# Mutating a helical minibinder against a MarR-type protein

The target was an HTH marR-type domain-containing protein from an unclassified Aeromicrobium, possibly just one domain of it. The site was mostly helical, with hydrophobic patches bordered by charged side chains and histidines.

Target sequence: MEPLGLLPREGAALLVLRSHGELTQARLGHHLGVDANTLVMILKKLESRGLVERRRDPVDRRRHLVGITVEGDDLRSQVDAAVEQVEARLLRRLDEDEMVTLRELLFLVDDVVGRHRRLAEDP

Starting binder, 80 residues: SRLRREFLERYAEVVRRGLESPSSEERYRARREADRLAEDYVRRSAEDGRDPEARLLADSLHWRTTRRFARAELELEANQ

Here is the predicted structure of the unmutated complex.
């Protein structure tokens, strides 16, 4: 259960938009792996909460761009912090083999630390 | 627990395979498989005596994995 009122796919939309910037609905749907009807429902919910916004593409007014708002990015950041707290709690309950595997996973999926280290490292 | 350990091992294998792949289609398929593994883990944990932490673990991994795959895709686009 997400204490911040986000279902997994709704949170995924914020993550993708934060990472990629504005995207067409078609491209956002592709990244999320959802059909058009599901995406419309996700975007309506996020838009109603002020977490995303839509505007017409200035190059092609027949389509819209979707972007994350400041409020959406703030909520994404709060989820990042909550996830870290959950993980810290879970590490205390894992056996040694589980802990090794989880640490490997976290190292693989660490967006901030891995990105900065790879950019800064010189072979 | 054995159920959680097996889940974590399989999940890590699938995620690593996706992140090492240069194909966005294979990364997409790996992401979906990881999601299925997590859903199965939560379901089996509930059947096996309810584990409220299974959902928390699955959700936290889903969040981090989604974030990481989004970055990987962006990095590949920037190199083209």
């Amino acid at each position: 259960m997400e204490p911040l009122g986000l279902l997994p796919r709704e949170g995924a939309a914020l993550l993708v938009l934060r990472s990629h910037g504005e995207l067409t609905q078609a491209r956002l749907g592709h990244h999320l792996g959802v059909d058009a009807n599901t995406l419309v429902m996700i975007l309506k919910k996020l838009e109603s909460r002020g977490l995303v916004e839509r505007r017409r593409d200035p190059v092609d007014r027949r389509r819209h761009l979707v972007g994350i708002t400041v409020e959406g990015d703030d909520l994404r950041s709060q989820v990042d912090a909550a996830v870290e707290q959950v993980e810290a709690r879970l590490l205390r309950r894992l056996d040694e083999d589980e802990m090794v595997t989880l640490r490997e996973l976290l190292f693989l999926v660490d967006d901030v630390v891995g990105r900065h280290r790879r950019l800064a490292e010189d072979p | 627990s054995r159920l959680r350990r097996e889940f974590l091992e399989r999940y890590a294998e699938v995620v690593r395979r996706g992140l090492e792949s240069p194909s966005s289609e294979e990364r997409y398929r790996a992401r979906r498989e990881a999601d299925r593994l997590a859903e199965d883990y939560v379901r089996r944990s509930a059947e096996d005596g309810r584990d409220p932490e299974a959902r928390l673990l699955a959700d936290s991994l889903h969040w981090r994995t989604t974030r990481r795959f989004a970055r990987a895709e962006l990095e590949l686009e920037a190199n083209q």

All structures and effects came from prediction, and none was confirmed by experiment. Each mutant was built on and compared with the template, the best design up to that point. Residues belong to the binder unless marked as the target's.

## Ser1 to Asn, Ala12 to Ile, Arg16 to Asp

This mutant was predicted to be neutral and was not kept. Ile12 added target Glu104 to the alanine's contact with target Leu105, and Asp16 still lay against target Leu108. Lost hydrogen bonds, from position 1 to target Glu98 and from Arg68 to the target backbone, may have offset the extra packing.

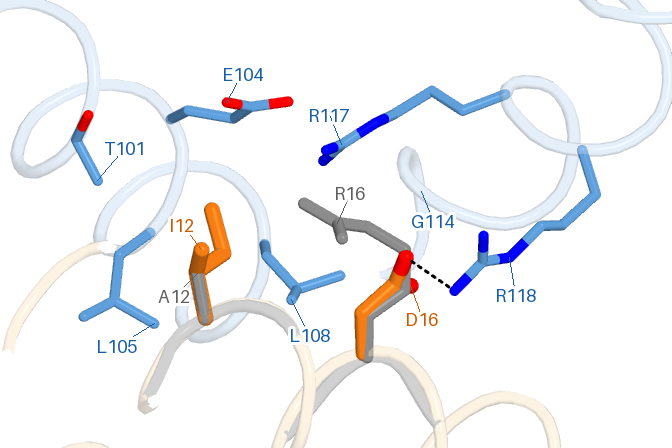
Ala12 to Ile and Arg16 to Asp near target Glu104, Leu105 and Leu108, with old side chains gray, new ones orange and target residues blue. These views use one predicted model apiece and draw its polar contacts as dashes; only those that persist from model to model count as bonds in the text.

## Leu57 to Ala, Arg68 to Leu

The pair was predicted to be deleterious. In helix 3, Ala57 still met target Leu90, though with less hydrophobic surface to offer. Arg68 had hydrogen-bonded to the backbone of target Leu108 and rested on target Val109, whereas leucine found no stable partner. Either mutation could have been responsible.

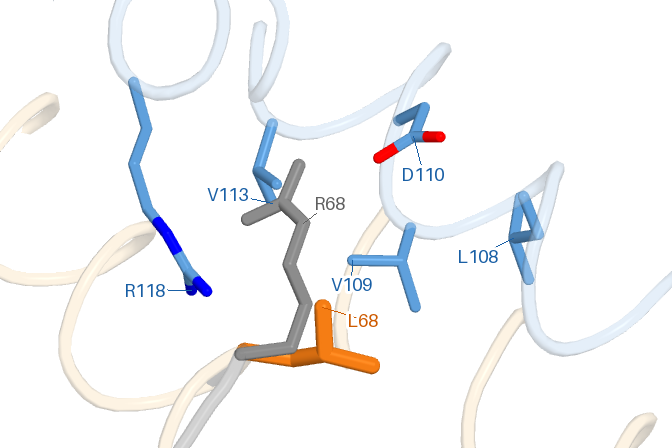
Arg68 to Leu near target Leu108 and Val109.

## Leu8 to Ile, Leu56 to Trp, Arg64 to His

The predicted effect was deleterious. Ile8 added target Leu102 to its contacts, and Trp56 spread over target Val86, Arg89, Leu90 and Arg93. However, His64 lost the arginine's salt bridge to target Glu87, the binder shifted, and Ser1 and Arg4 gave up contacts with target Glu98. The added packing apparently could not compensate.

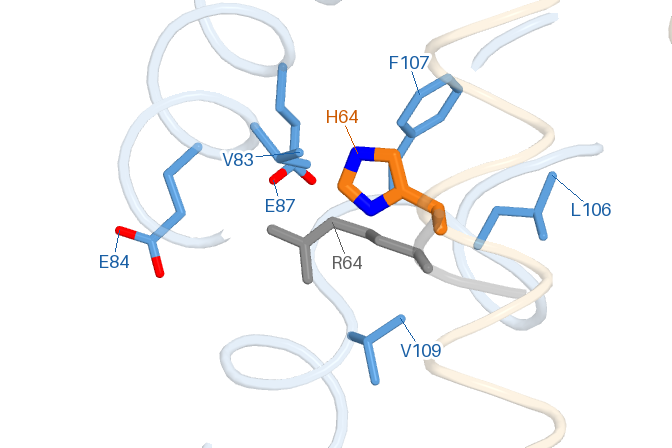
Arg64 to His near target Glu87 and Leu106.

## Leu57 to Gln, Ala70 to Arg

These mutations were also predicted to be deleterious. Gln57 put a polar amide against the hydrophobic target Leu90. Arg70 kept the alanine's contact with target Val16 and hydrogen-bonded to target His31, but the salt bridge from Glu77 to target Arg27 disappeared, perhaps because the long side chain disturbed this end of helix 3.

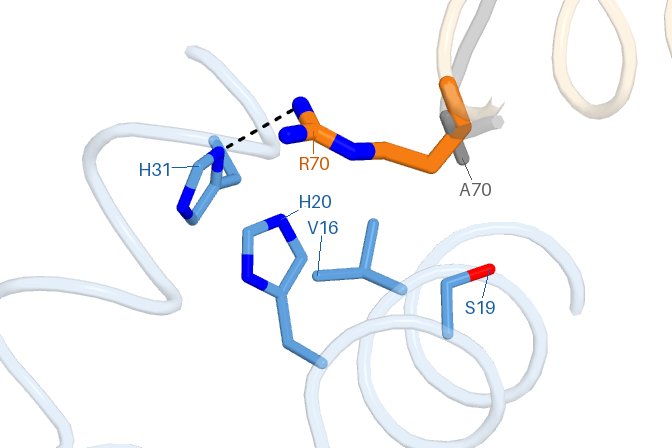
Ala70 to Arg near target Val16, His20 and His31.

## Arg4 to Lys, Glu75 to Ile, Glu77 to Asp

Together these were predicted to be deleterious. Ile75 gained a contact with target His116, and Asp77 preserved the salt bridge to target Arg27. The likelier cost lay in helix 1, where lysine kept the charge of Arg4 but lost its salt bridge to target Glu98 and its packing against target Leu94.

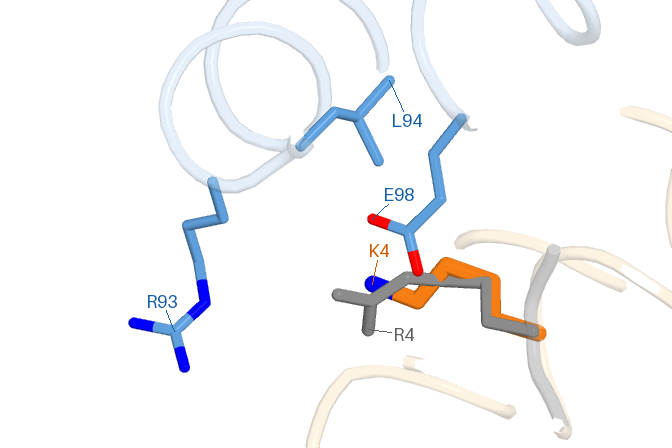
Arg4 to Lys near target Leu94 and Glu98.

## Trp63 to Phe, Arg68 to Trp, Glu77 to Asp

This combination was predicted to be deleterious, and its placement was too uncertain for contacts to be read. Trp63 had nestled among target Gly11, Leu15, Arg76, Val79 and Val83 and hydrogen-bonded to target Asp80. Phenylalanine is smaller and lacks the indole NH, making it a plausible cause, as was the bulky Trp68.

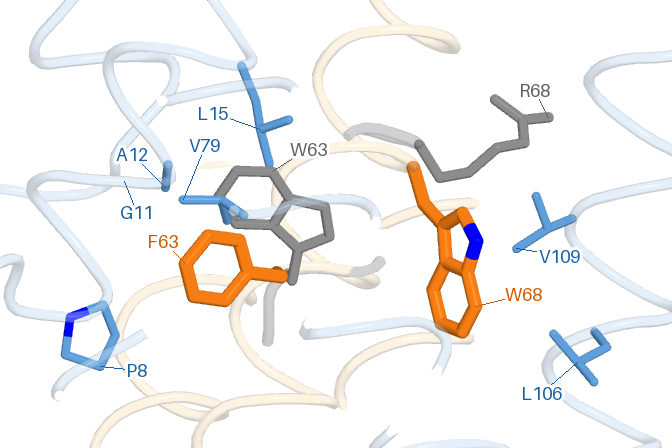
Trp63 to Phe and Arg68 to Trp near target Leu15, Val79 and Val109.

## Arg68 to Leu, Glu73 to Asp

This pair was predicted to be beneficial and became the template. Glu73 had simply leaned on target His31, while the shorter aspartate also hydrogen-bonded to it. Arg32 gained a hydrogen bond to the backbone of target Gly33. Leu68 only grazed target Leu105 and had earlier appeared in a poorer mutant, so Asp73 seemed the likelier contributor.

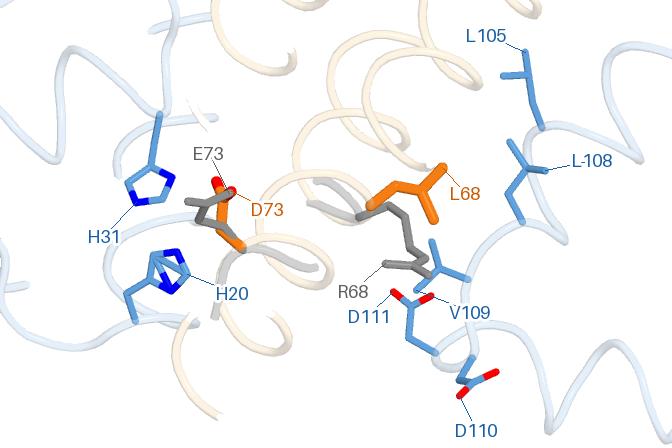
Arg68 to Leu and Glu73 to Asp, with target His31, Leu105 and Val109.

## Glu9 to Arg, Ser24 to Ala

The mutant was predicted to be deleterious. Before and after, position 9 merely brushed target Thr101, as position 24 did target His30. The contacts offered no clear explanation.

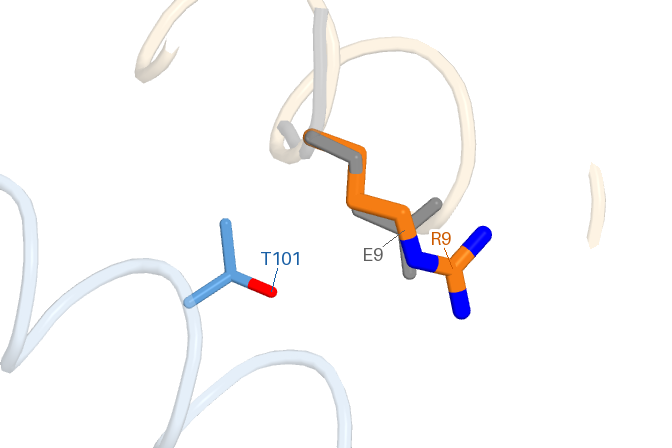
Glu9 to Arg near target Thr101.

## Ser24 to Ala, Ala70 to Val

Here the prediction was strongly deleterious. Val70 packed against target Val16, a reasonable hydrophobic match, while position 24 lost its faint contact with target His30. The contacts did not explain so large a drop, although Ala24 had now featured in two poorer mutants.

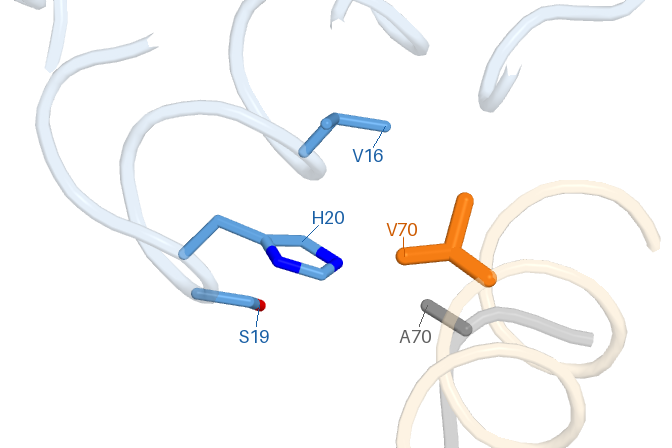
Ala70 to Val near target Val16, Ser19 and His20.

## Glu9 to Arg, Glu25 to Asp, Ala38 to Gly

All three were carried into the template, as the mutant was predicted to be beneficial. In helix 2, Asp25 kept the glutamate's hydrogen bond to target His30 with a shorter, less flexible side chain. Neither Arg9 nor Gly38 held a lasting target contact, so the source of the gain remained unclear.

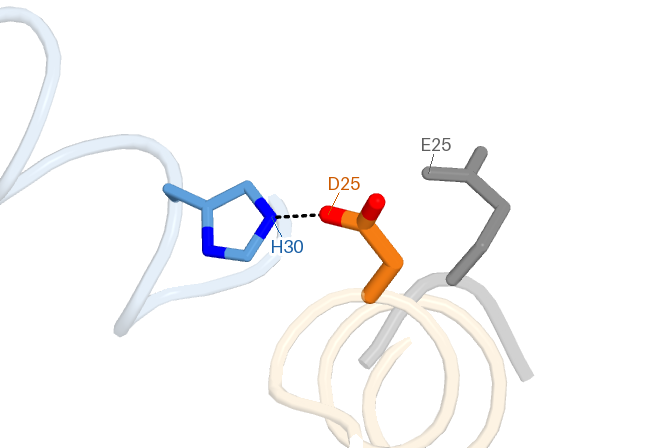
Glu25 to Asp beside target His30.

## Arg5 to Thr, Tyr11 to Lys

These helix 1 mutations were predicted to be deleterious. Thr5 hydrogen-bonded to target Glu98 but gave up the arginine's salt bridge to target Asp97, and Lys11 lost the tyrosine's light contact with target Leu105. A positive charge at position 5 probably suited this acidic stretch better.

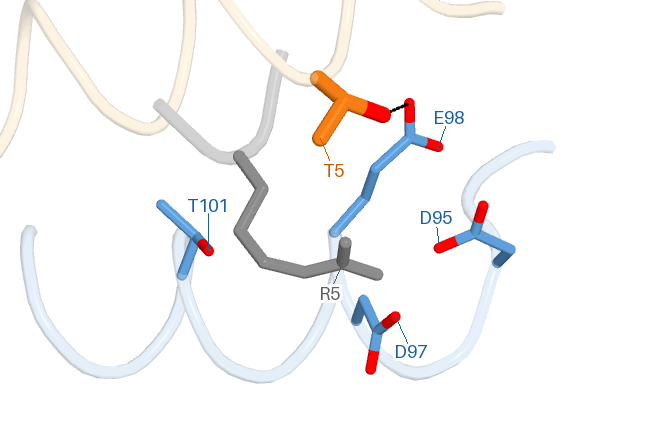
Arg5 to Thr near target Asp95, Asp97 and Glu98.

## Glu20 to Lys, Leu68 to Tyr, Glu75 to Asp

A strongly deleterious effect was predicted. Tyr68 rested on target Val109, as leucine by then did, and positions 20 and 75 had no stable partner before or after. Ser24 replaced Asp25 in hydrogen-bonding to target His30. The tyrosine may have been too bulky, but the contacts did not show why the loss was so large.

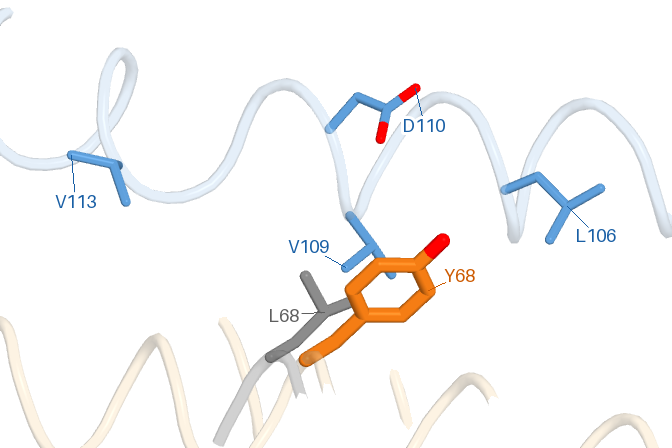
Leu68 to Tyr near target Val109.

## Leu19 to Ser, Asp73 to Leu

This mutant was likewise predicted to be strongly deleterious. Leu73 still touched target His31 but could not hydrogen-bond to it, and Tyr28 and Arg32 lost packing on nearby target His30 and Gly33. That again suggested a role for Asp73, although Ser19, which only skimmed target Leu108, might have destabilized helix 1.

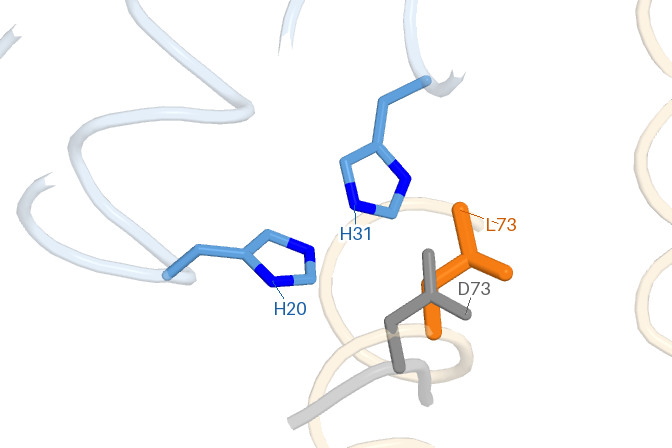
Asp73 to Leu near target His20 and His31.

## Asp25 to Glu, Glu75 to Asp

Though conservative, the pair was predicted to be deleterious. Glu25 was left with a slight contact in place of the hydrogen bond to target His30, and position 75 remained unengaged. Side-chain length may have mattered, since both charges were unchanged.

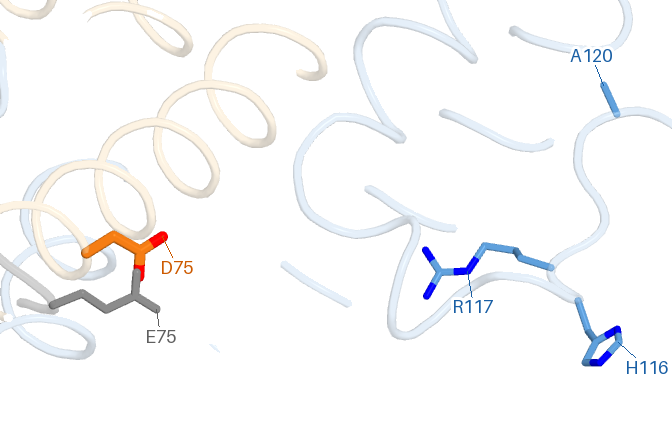
Glu75 to Asp near target His116 and Arg117.

## Ser24 to Glu, Asp48 to Leu, Arg67 to Gln

The three were predicted to be strongly deleterious. Glu24 gained a salt bridge to target Arg27, Asp25 lost its bond to target His30, and position 48 stayed off the interface. Gln67 still packed on target Leu15 and avoided the arginine's like-charge approach to target Arg76, but reduced its salt bridge with target Asp80 to a hydrogen bond. That exchange may have been costly, even though Arg64 now paired with target Asp80.

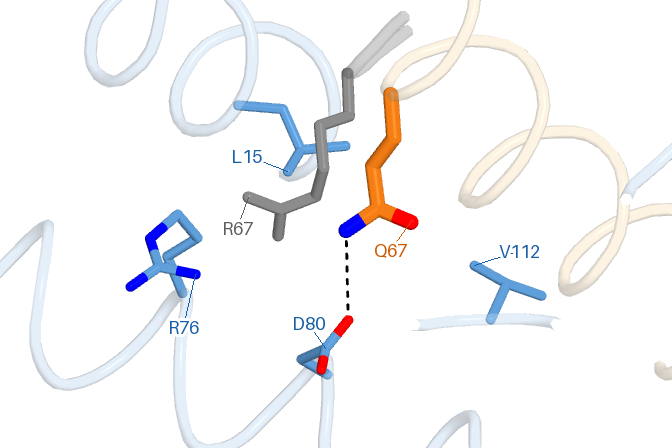
Arg67 to Gln near target Leu15, Arg76 and Asp80.

## Leu56 to Ala, Ser60 to Met, Ala70 to Val

This set was predicted to be beneficial and became the template. Met60 traded the serine's hydrogen bond to target Glu87 for packing against that residue and target Leu90. Ala56 loosened the leucine's contact with target Val86, perhaps making room for the methionine. Val70 again met target Val16, which suggested that Ala24 had been the greater liability in their earlier pairing.

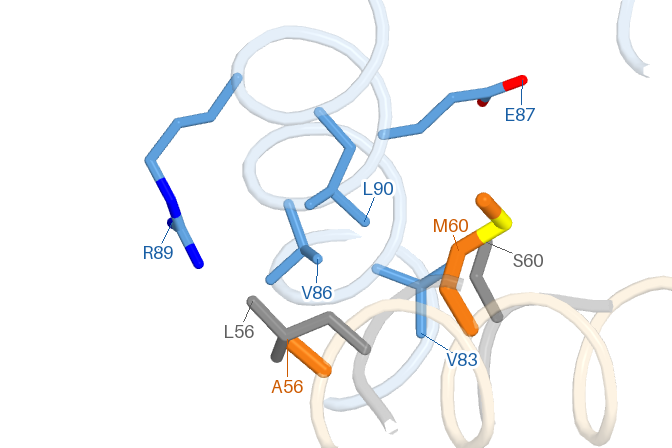
Ser60 to Met and Leu56 to Ala near target Val86, Glu87 and Leu90.

## Val15 to Leu, Leu61 to Phe, Glu75 to Gln

The predicted effect was strongly deleterious. Phe61 packed on target Leu102, Leu105 and Leu106, a patch the leucine had only grazed. Meanwhile position 15 left target Leu105, Leu8 left target Glu98, and Gln75 lost the contact that glutamate had by then made with target His116. The larger side chains may have displaced helix 1.

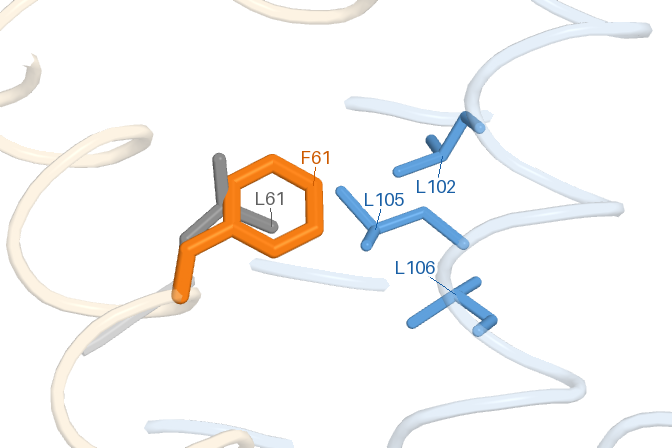
Leu61 to Phe near target Leu102, Leu105 and Leu106.

## The resulting design

The best design was the template made by Leu56 to Ala, Ser60 to Met and Ala70 to Val. It also carried Glu9 to Arg, Glu25 to Asp, Ala38 to Gly, Arg68 to Leu and Glu73 to Asp. It was predicted to be much better than the starting binder, with a confidently modelled interface.

Final sequence: SRLRREFLRRYAEVVRRGLESPSSDERYRARREADRLGEDYVRRSAEDGRDPEARALADMLHWRTTRLFVRADLELEANQ

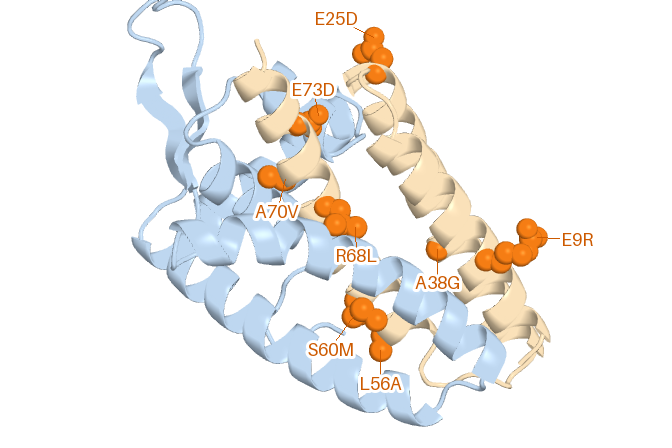
The final complex, with the target pale blue, the binder pale orange and side chains that differ from the start as orange spheres.

## What the target wants from a binder

Mutations were always tested in groups, so preferences at single positions remain inferences. The predictions favored an interface carried by helix 3, with Trp63 beside target Leu15, Val79 and Val83 and bonded to target Asp80. Around it they favored moderately sized hydrophobic side chains: Leu57 and Met60 on target Leu90, Val70 on target Val16, and, from helix 1, Val15 on target Leu105.

They also favored arginines facing the target's acids, with Arg4 at target Glu98, Arg5 at target Asp95 and Asp97, Arg64 at target Glu87 and Arg67 at target Asp80. Short polar side chains suited the histidines, with Asp73 at target His31 and Ser24 at target His30.

The changes to avoid, by these predictions, were replacing those arginines, Trp63 or Ser24, making position 73 hydrophobic, and placing aromatic rings at 56, 61 or 68. Extra packing tended to accompany a poorer prediction when salt bridges or helix 1 contacts were lost with it.